User: A cysteine in one of the target's loops sits at this binding site. The target is a thiol:disulfide interchange protein DsbD N-terminal domain-containing protein from a Flavobacteriia bacterium.

Its sequence is: MRFNLVFFFLQCTSLLIAQNHVTWSFTYDNMNSNIVITGTIDEGWHLYSQKTPANAGPIPVTVNITKKNGLKLIGKCEEKLEPHEIFDVNFDSKVYLFEHSYLAYQKIKINNTNKIIGNVQYMVCNDTQCLPPIEVPFTLIIN

The starting 77-residue minibinder is: MEEEFLKILEELAKELTLEELAEVSAEMVEYMKEQGVSSKEIKKFLRKALKIALKNYPDEKLEVVYYFYNLILSVDQ

This is the structural model for those sequences.
Amino acid sequence: MRFNLVFFFLQCTSLLIAQNHVTWSFTYDNMNSNIVITGTIDEGWHLYSQKTPANAGPIPVTVNITKKNGLKLIGKCEEKLEPHEIFDVNFDSKVYLFEHSYLAYQKIKINNTNKIIGNVQYMVCNDTQCLPPIEVPFTLIIN
Amino acid sequence: MEEEFLKILEELAKELTLEELAEVSAEMVEYMKEQGVSSKEIKKFLRKALKIALKNYPDEKLEVVYYFYNLILSVDQ
Repeated sequence: MRFNLVFFFLQCTSLLIAQNHVTWSFTYDNMNSNIVITGTIDEGWHLYSQKTPANAGPIPVTVNITKKNGLKLIGKCEEKLEPHEIFDVNFDSKVYLFEHSYLAYQKIKINNTNKIIGNVQYMVCNDTQCLPPIEVPFTLIIN
Repeated sequence: MEEEFLKILEELAKELTLEELAEVSAEMVEYMKEQGVSSKEIKKFLRKALKIALKNYPDEKLEVVYYFYNLILSVDQ
């Protein structure tokens, strides 16, 4: 019937991982050689952008790629959405937040591997609490 | 009072676990509330306590931020 379509679709689909109010999706854009990190953030919750100063206190989203033979990182992980700049009176500092969606790209160079291993580390907060930071692992199989 | 509490936290961090230090900090916050210290001053104290904890528990940075972030958020609740 349509076995090939279902089988092909599953091979192209990354794992959707919903943990601590964020649903993460990880894919590889072969045309542009980017790891694409996508998060859908539950209503009322937010993440901290990498633009947030390290000494301000909040734990920003961190994308970690396991280094291995045949894989190089090119430049830094780039957040592609504009975060909201606010002054957080609790921390007496500017912080940079994402609500609803997160999108980041990590450019890489692949020479002789078909596997990309990494994780995203994040802390999700609402107006009254933050949940414990977690690492969400991912594995991408290329080709 | 706040400065004295910070000196106490600095000394206790040398012998307590992070969880124990966070508990002491929470007790200090409750005492400050009972003495009428403003939320603004309590949050200022907690931001300084956060820096002390980051210095003394470098292998637990995520947990330090988690505990002290929630303490700061709790001041107005």

How do they fit together?

Reply: The binder's third and fourth helices and its tail lie against a site made mostly of loops. All structures and binding outcomes here are computed, and no experiment supports them. Each variant is made from and compared with the working design, the best so far.

User: What does Ile72Leu do in the binder's fourth helix?

Reply: Predicted affinity is about the same, so the starting design stays. Leucine rests against target Asn90 and Phe91 as isoleucine does, suggesting that either shape fits, although binder Tyr69 loses contact with target Met123.

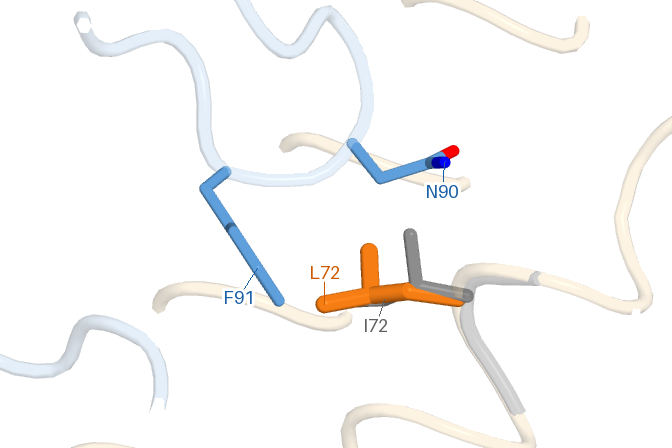
Ile72Leu beside target Asn90 and Phe91, with the old side chain gray, the new one orange and target residues blue. Each close-up shows one of several predicted models, with close polar atoms joined by dashes; a bond that most other predictions lack is treated as absent in the text.

User: And Arg47Val, in the third helix?

Reply: This variant is predicted to bind more weakly. Arginine hydrogen-bonds to the backbone of target Asn90 and lies against Phe91 and Asp92. Valine's short, nonpolar side chain cannot supply that bond, a plausible cause, but the variant cannot be placed reliably on the target.

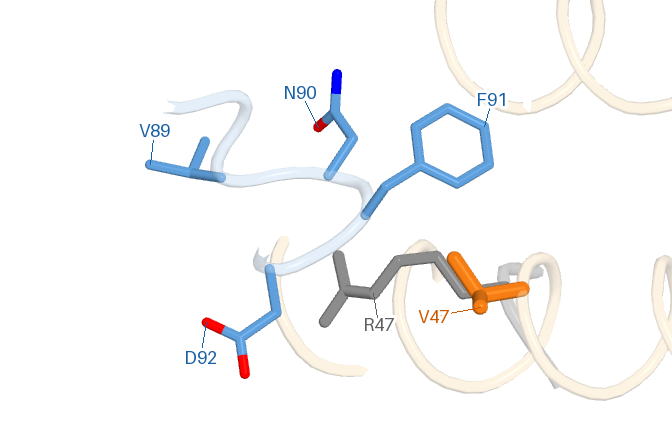
Arg47Val with target Val89, Asn90, Phe91 and Asp92.

User: What about a polar residue there, Arg47Thr?

Reply: Predicted affinity is lower, so arginine stays. The binding geometry is uncertain, but threonine probably cannot reach the target backbone as arginine does, and it offers no positive charge near target Asp92.

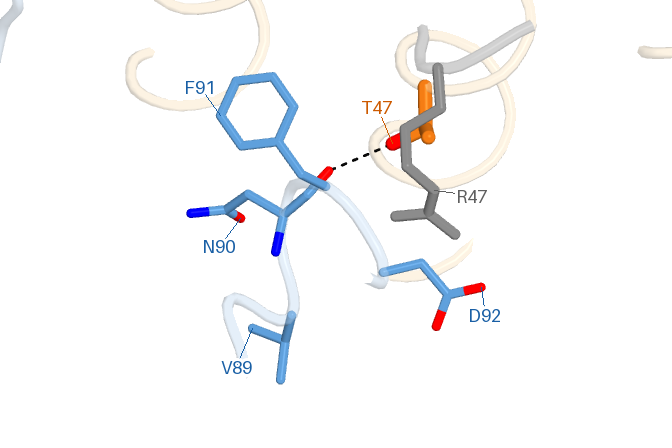
Arg47Thr with target Val89, Asn90, Phe91 and Asp92.

User: How does Val65Glu/Ile72Phe/Gln77His fare?

Reply: The modelled interface deteriorates. In the working design, Val65 touches target Ile59, Ile72 meets target Asn90 and Phe91, and the tail's Gln77 hydrogen-bonds to the backbone of target Thr128. A charge beside Ile59, a bulkier ring or a lost bond could each hurt, and no dependable arrangement emerges to distinguish them.

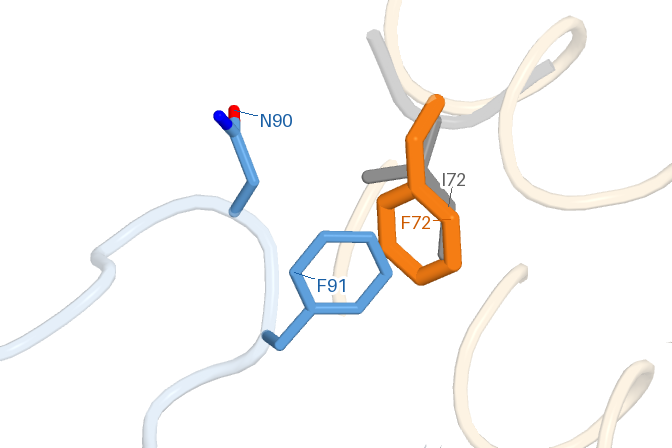
Ile72Phe near target Asn90 and Phe91, with the variant laid onto the earlier design's pose.

User: What happens with Leu50Phe/Leu62Gln/Val65Leu?

Reply: It is expected to be a weaker binder, and its placement is unclear. Binder Leu50 has no consistent contact, but Leu62 sits against target Ile59, Gln121 and Pro133, with binder Val65 also on Ile59. Added polarity on that largely nonpolar patch, or crowding by the larger side chains, could be responsible.

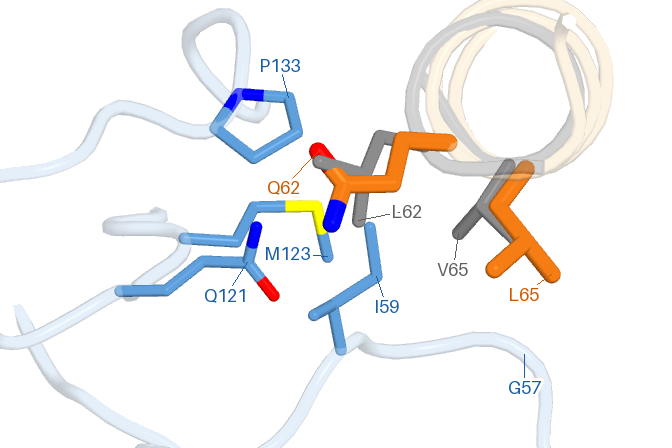
Leu62Gln/Val65Leu among target Gly57, Ile59, Gln121, Met123 and Pro133.

User: And Arg47Ser/Tyr66Leu?

Reply: The modelled interaction gets weaker, with no trustworthy picture of the new contacts. The variant gives up both the hydrogen-bonding arginine and the fourth-helix ring that lies along target Cys130, Leu131, Pro132 and Pro133. Either loss might matter.

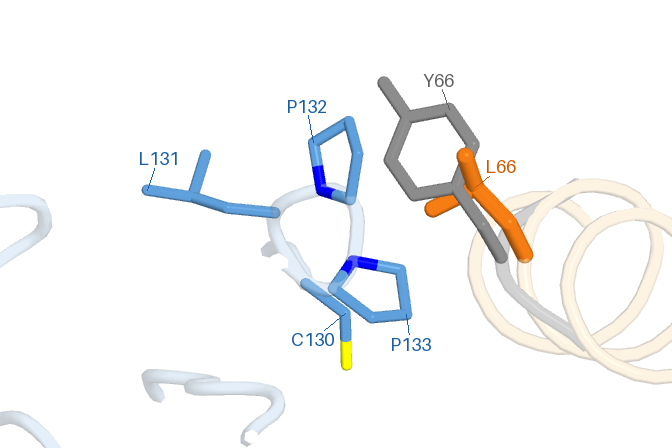
Tyr66Leu alongside target Cys130, Leu131, Pro132 and Pro133.

User: What comes of Arg47Lys/Tyr69Ala/Leu73Ile?

Reply: Predicted affinity is lower, so the starting design remains the working design. Its Tyr69 nestles among target Tyr48, Pro58, Phe91, Met123 and Cys130, while its Leu73 touches target Thr128 and Gln129. Alanine would probably leave a hollow, but the variant's position is unresolved and no single substitution can be blamed.

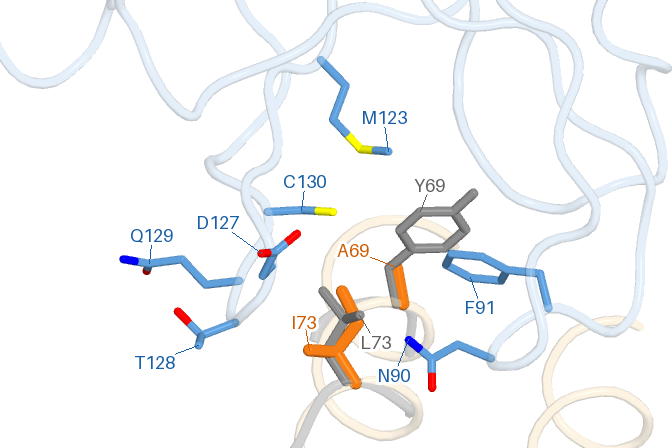
Tyr69Ala/Leu73Ile with target residues including Phe91, Met123, Thr128, Gln129 and Cys130.

User: What about Tyr69Met alone?

Reply: The modelled interface improves, and this becomes the working design. Methionine keeps the contacts with target Tyr48, Pro58, Phe91 and Met123, though not Cys130 in this model. Its flexible, nonpolar chain may settle into this hydrophobic pocket more easily than a rigid ring.

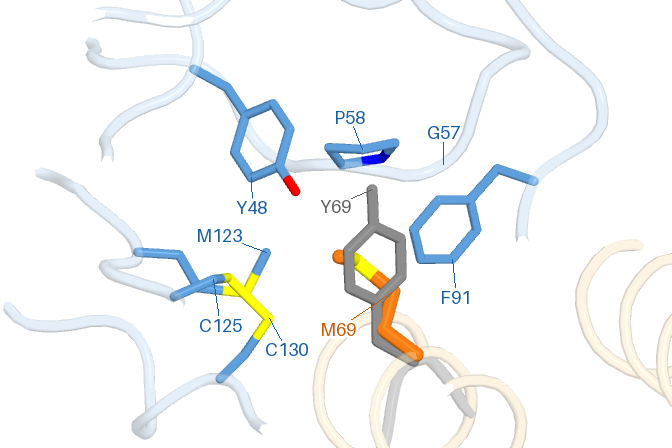
Tyr69Met among target Tyr48, Pro58, Phe91, Met123 and Cys130, with the old binder laid onto the new pose.

User: How does Leu50His/Val65Ser compare with that?

Reply: It is predicted to bind more tightly, and both substitutions carry forward. On the third helix, His50 rests against target Gly57, which leucine only grazes. On the fourth, Ser65 keeps valine's contact with target Ile59 and adds a hydrogen bond to the Gly57 backbone. Glycine leaves its backbone accessible, which may suit polar partners, though neither substitution is tested alone.

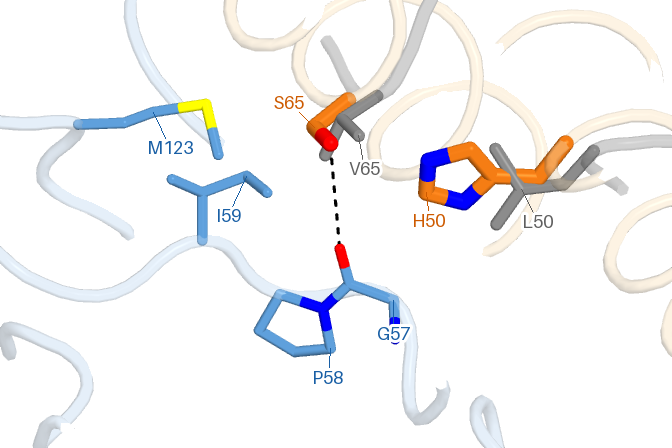
Leu50His/Val65Ser with target Gly57, Pro58, Ile59 and Met123.

User: What does Leu62Ala/Val64Ala do?

Reply: The modelled interaction weakens. Binder Ala62 still reaches target Pro133 but loses leucine's contacts with Ile59 and Gln121. Binder position 64 has no lasting contact either way, so the shorter side chain at 62 is the likelier cause.

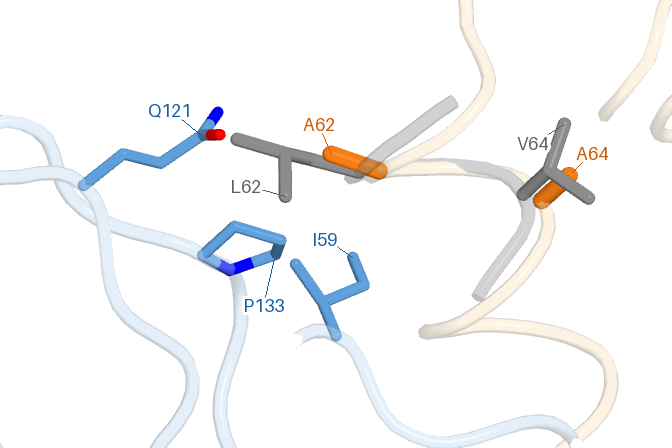
Leu62Ala/Val64Ala with target Ile59, Gln121 and Pro133.

User: Suppose tyrosine returns, with Met69Tyr?

Reply: Predicted affinity is far lower, so methionine stays. In the working design it touches target Tyr48, Pro58, Phe91, Met123 and Cys130. Tyrosine trades packing against Tyr48 for a hydrogen bond and keeps the rest, while binder Tyr66 loses target Cys130. The ring may disturb nearby packing by more than the bond repays.

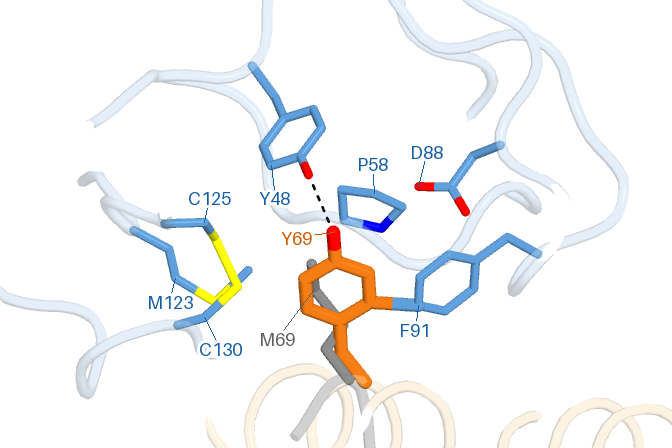
Met69Tyr among target Tyr48, Pro58, Phe91, Met123 and Cys130.

User: And Leu62Ala by itself?

Reply: This is expected to be a weaker binder and is set aside. Contacts with target Ile59 and Gln121 again disappear, leaving Pro133, which supports the idea that leucine's nonpolar bulk is useful here.

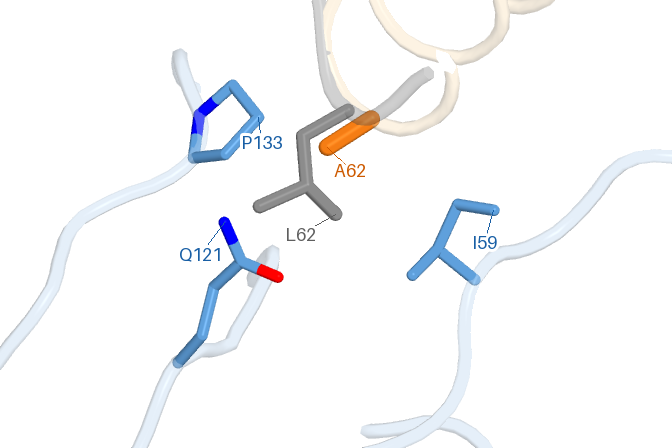
Leu62Ala facing target Ile59, Gln121 and Pro133.

User: What about Lys51Met/Leu62Ala/Glu63Met?

Reply: Predicted affinity is higher, and all three substitutions enter the working design. Binder Ala62 again keeps only target Pro133, but Met63 now lies against that proline too, where glutamate has no stable contact. Binder position 51 just brushes target Asn55 before and after. Since Leu62Ala alone is unfavorable, one or both methionines presumably compensate. Nonpolar cover for the proline is a reasonable explanation, but no variant isolates it.

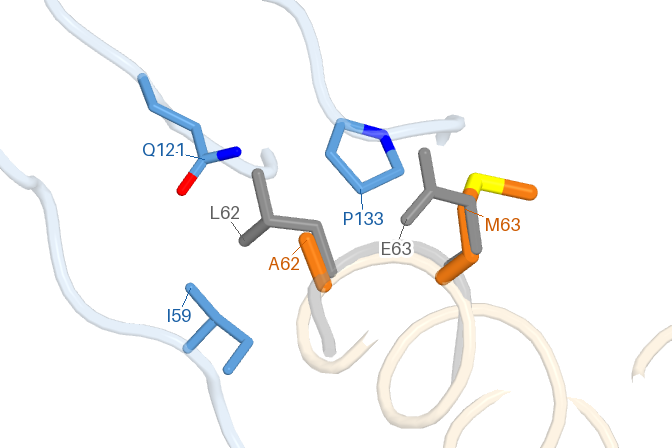
Leu62Ala/Glu63Met near target Ile59, Gln121 and Pro133.

User: Does Gln35Lys, in the second helix, change anything?

Reply: The modelled interface is essentially unchanged, and the substitution is not kept. Neither side chain engages the target consistently, so the added charge has no evident partner there.

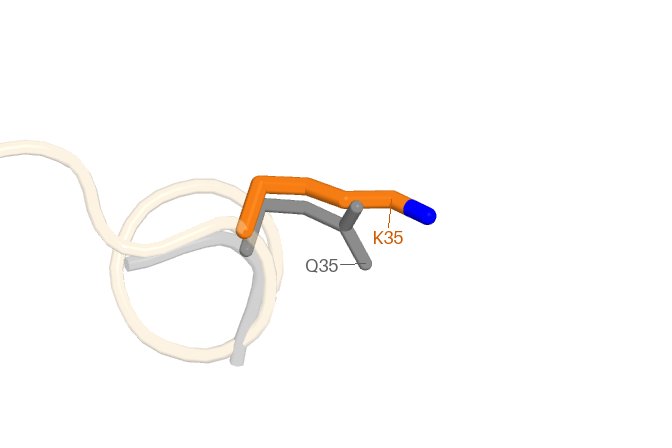
Gln35Lys, with no target residue close enough to draw.

User: And Glu30Lys, in the same helix?

Reply: Predicted affinity holds about level, and glutamate stays. Both residues sit away from the target, which probably explains why reversing the charge matters so little.

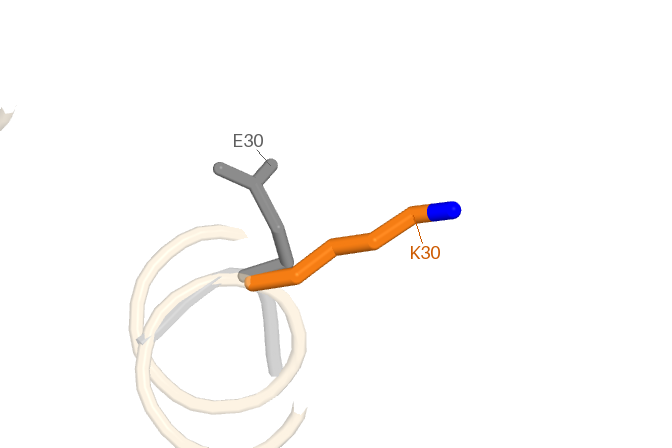
Glu30Lys, with no target residue within drawing range.

User: How does Tyr66Ile fare?

Reply: It is predicted to bind far more weakly, so tyrosine remains. Isoleucine still touches target Cys130 through Pro133 and even adds Met123. However, binder Met63 loses target Pro133, and binder Met69 loses target Tyr48. The flat ring may seat the helix in a way that a branched side chain cannot.

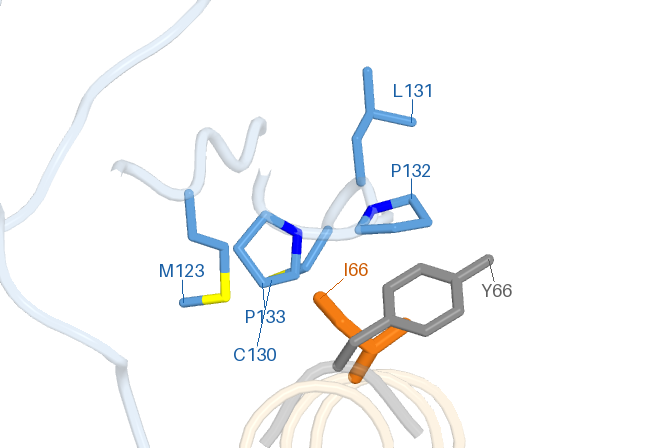
Tyr66Ile with target Met123, Cys130, Leu131, Pro132 and Pro133.

User: What happens with Arg47Tyr/Asp76Ser?

Reply: The modelled interface deteriorates sharply, and no reliable bound arrangement appears. Binder Asp76, in the tail, only skims target Asn90, whereas Arg47 bonds to that residue's backbone. Losing arginine is the likelier cause, given the earlier substitutions there, but serine may contribute.

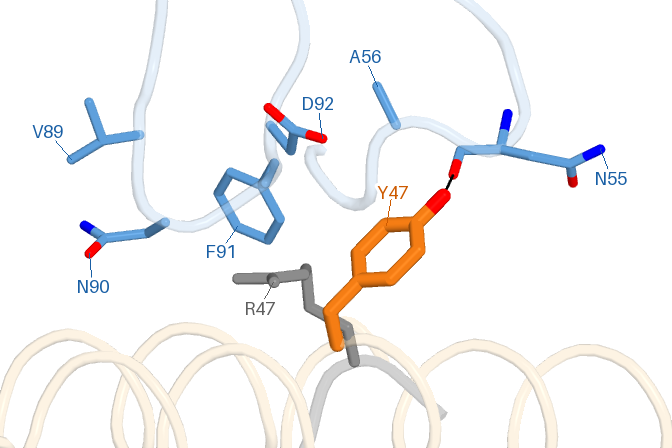
Arg47Tyr near target Asn55, Asn90, Phe91 and Asp92.

User: And Glu41Asp, in the third helix?

Reply: The modelled interaction is about as strong as before, so the working design stands. The side chain shortens but keeps its charge, and neither version makes a persistent target contact.

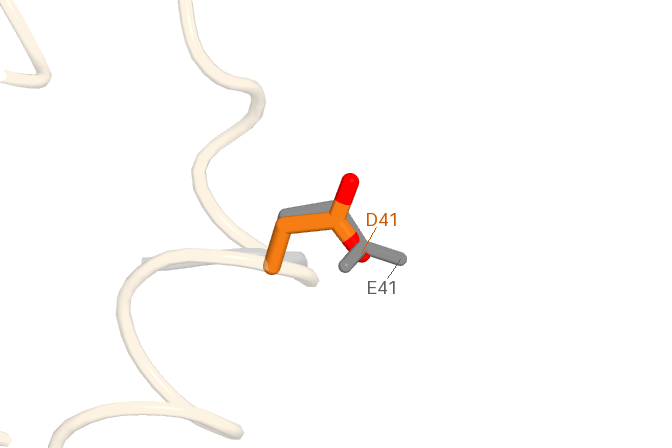
Glu41Asp, with no target residue near enough to show.

User: Which design comes out best overall?

Reply: The one carrying Leu50His/Lys51Met/Leu62Ala/Glu63Met/Val65Ser/Tyr69Met. Its predicted affinity is far higher than the starting design's, and its interface is modelled with confidence.

Its sequence is: MEEEFLKILEELAKELTLEELAEVSAEMVEYMKEQGVSSKEIKKFLRKAHMIALKNYPDEKAMVSYYFMNLILSVDQ

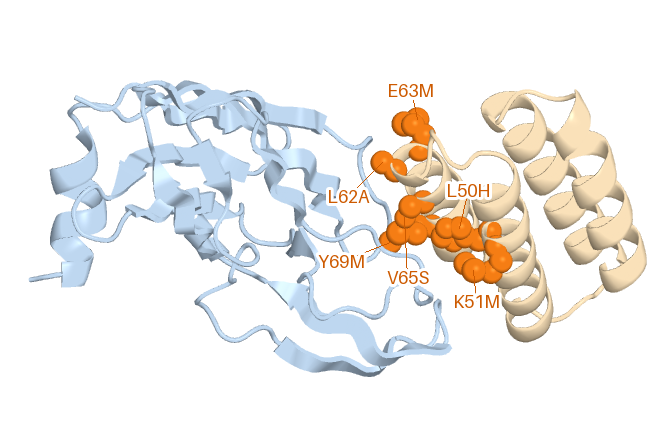
The whole final complex, with the target pale blue, the binder pale orange and side chains that differ from the start as orange spheres.

User: So what does this target want from a binder?

Reply: The predictions favor a hydrophobic center edged by hydrogen bonds to the target's backbone. At the center, binder position 69 prefers flexible methionine to tyrosine in the pocket formed by target Tyr48, Pro58, Phe91, Met123 and Cys130. Binder position 66 favors tyrosine's ring along target Cys130 through Pro133. Binder position 72 accepts isoleucine or leucine, and joins Leu73 against target Asn90 and Phe91.

Around that center, the models favor a long arginine at binder position 47 for the target Asn90 backbone, and the binder pair His50 and Ser65 at target Gly57. Binder Lys43, Asn70 and Gln77 retain hydrogen bonds to target Asn90, Cys130 and Thr128 respectively, though their separate worth is untested. Nonpolar cover near target Pro133 also appears useful, from binder Leu62 or from Ala62 with Met63, a pair that arrives together with Met51.

The predictions argue against replacing binder Arg47, exchanging Tyr66 for a branched side chain, or shrinking Leu62 without compensation. Substitutions away from the interface, at binder positions 30, 35 and 41, make little computed difference.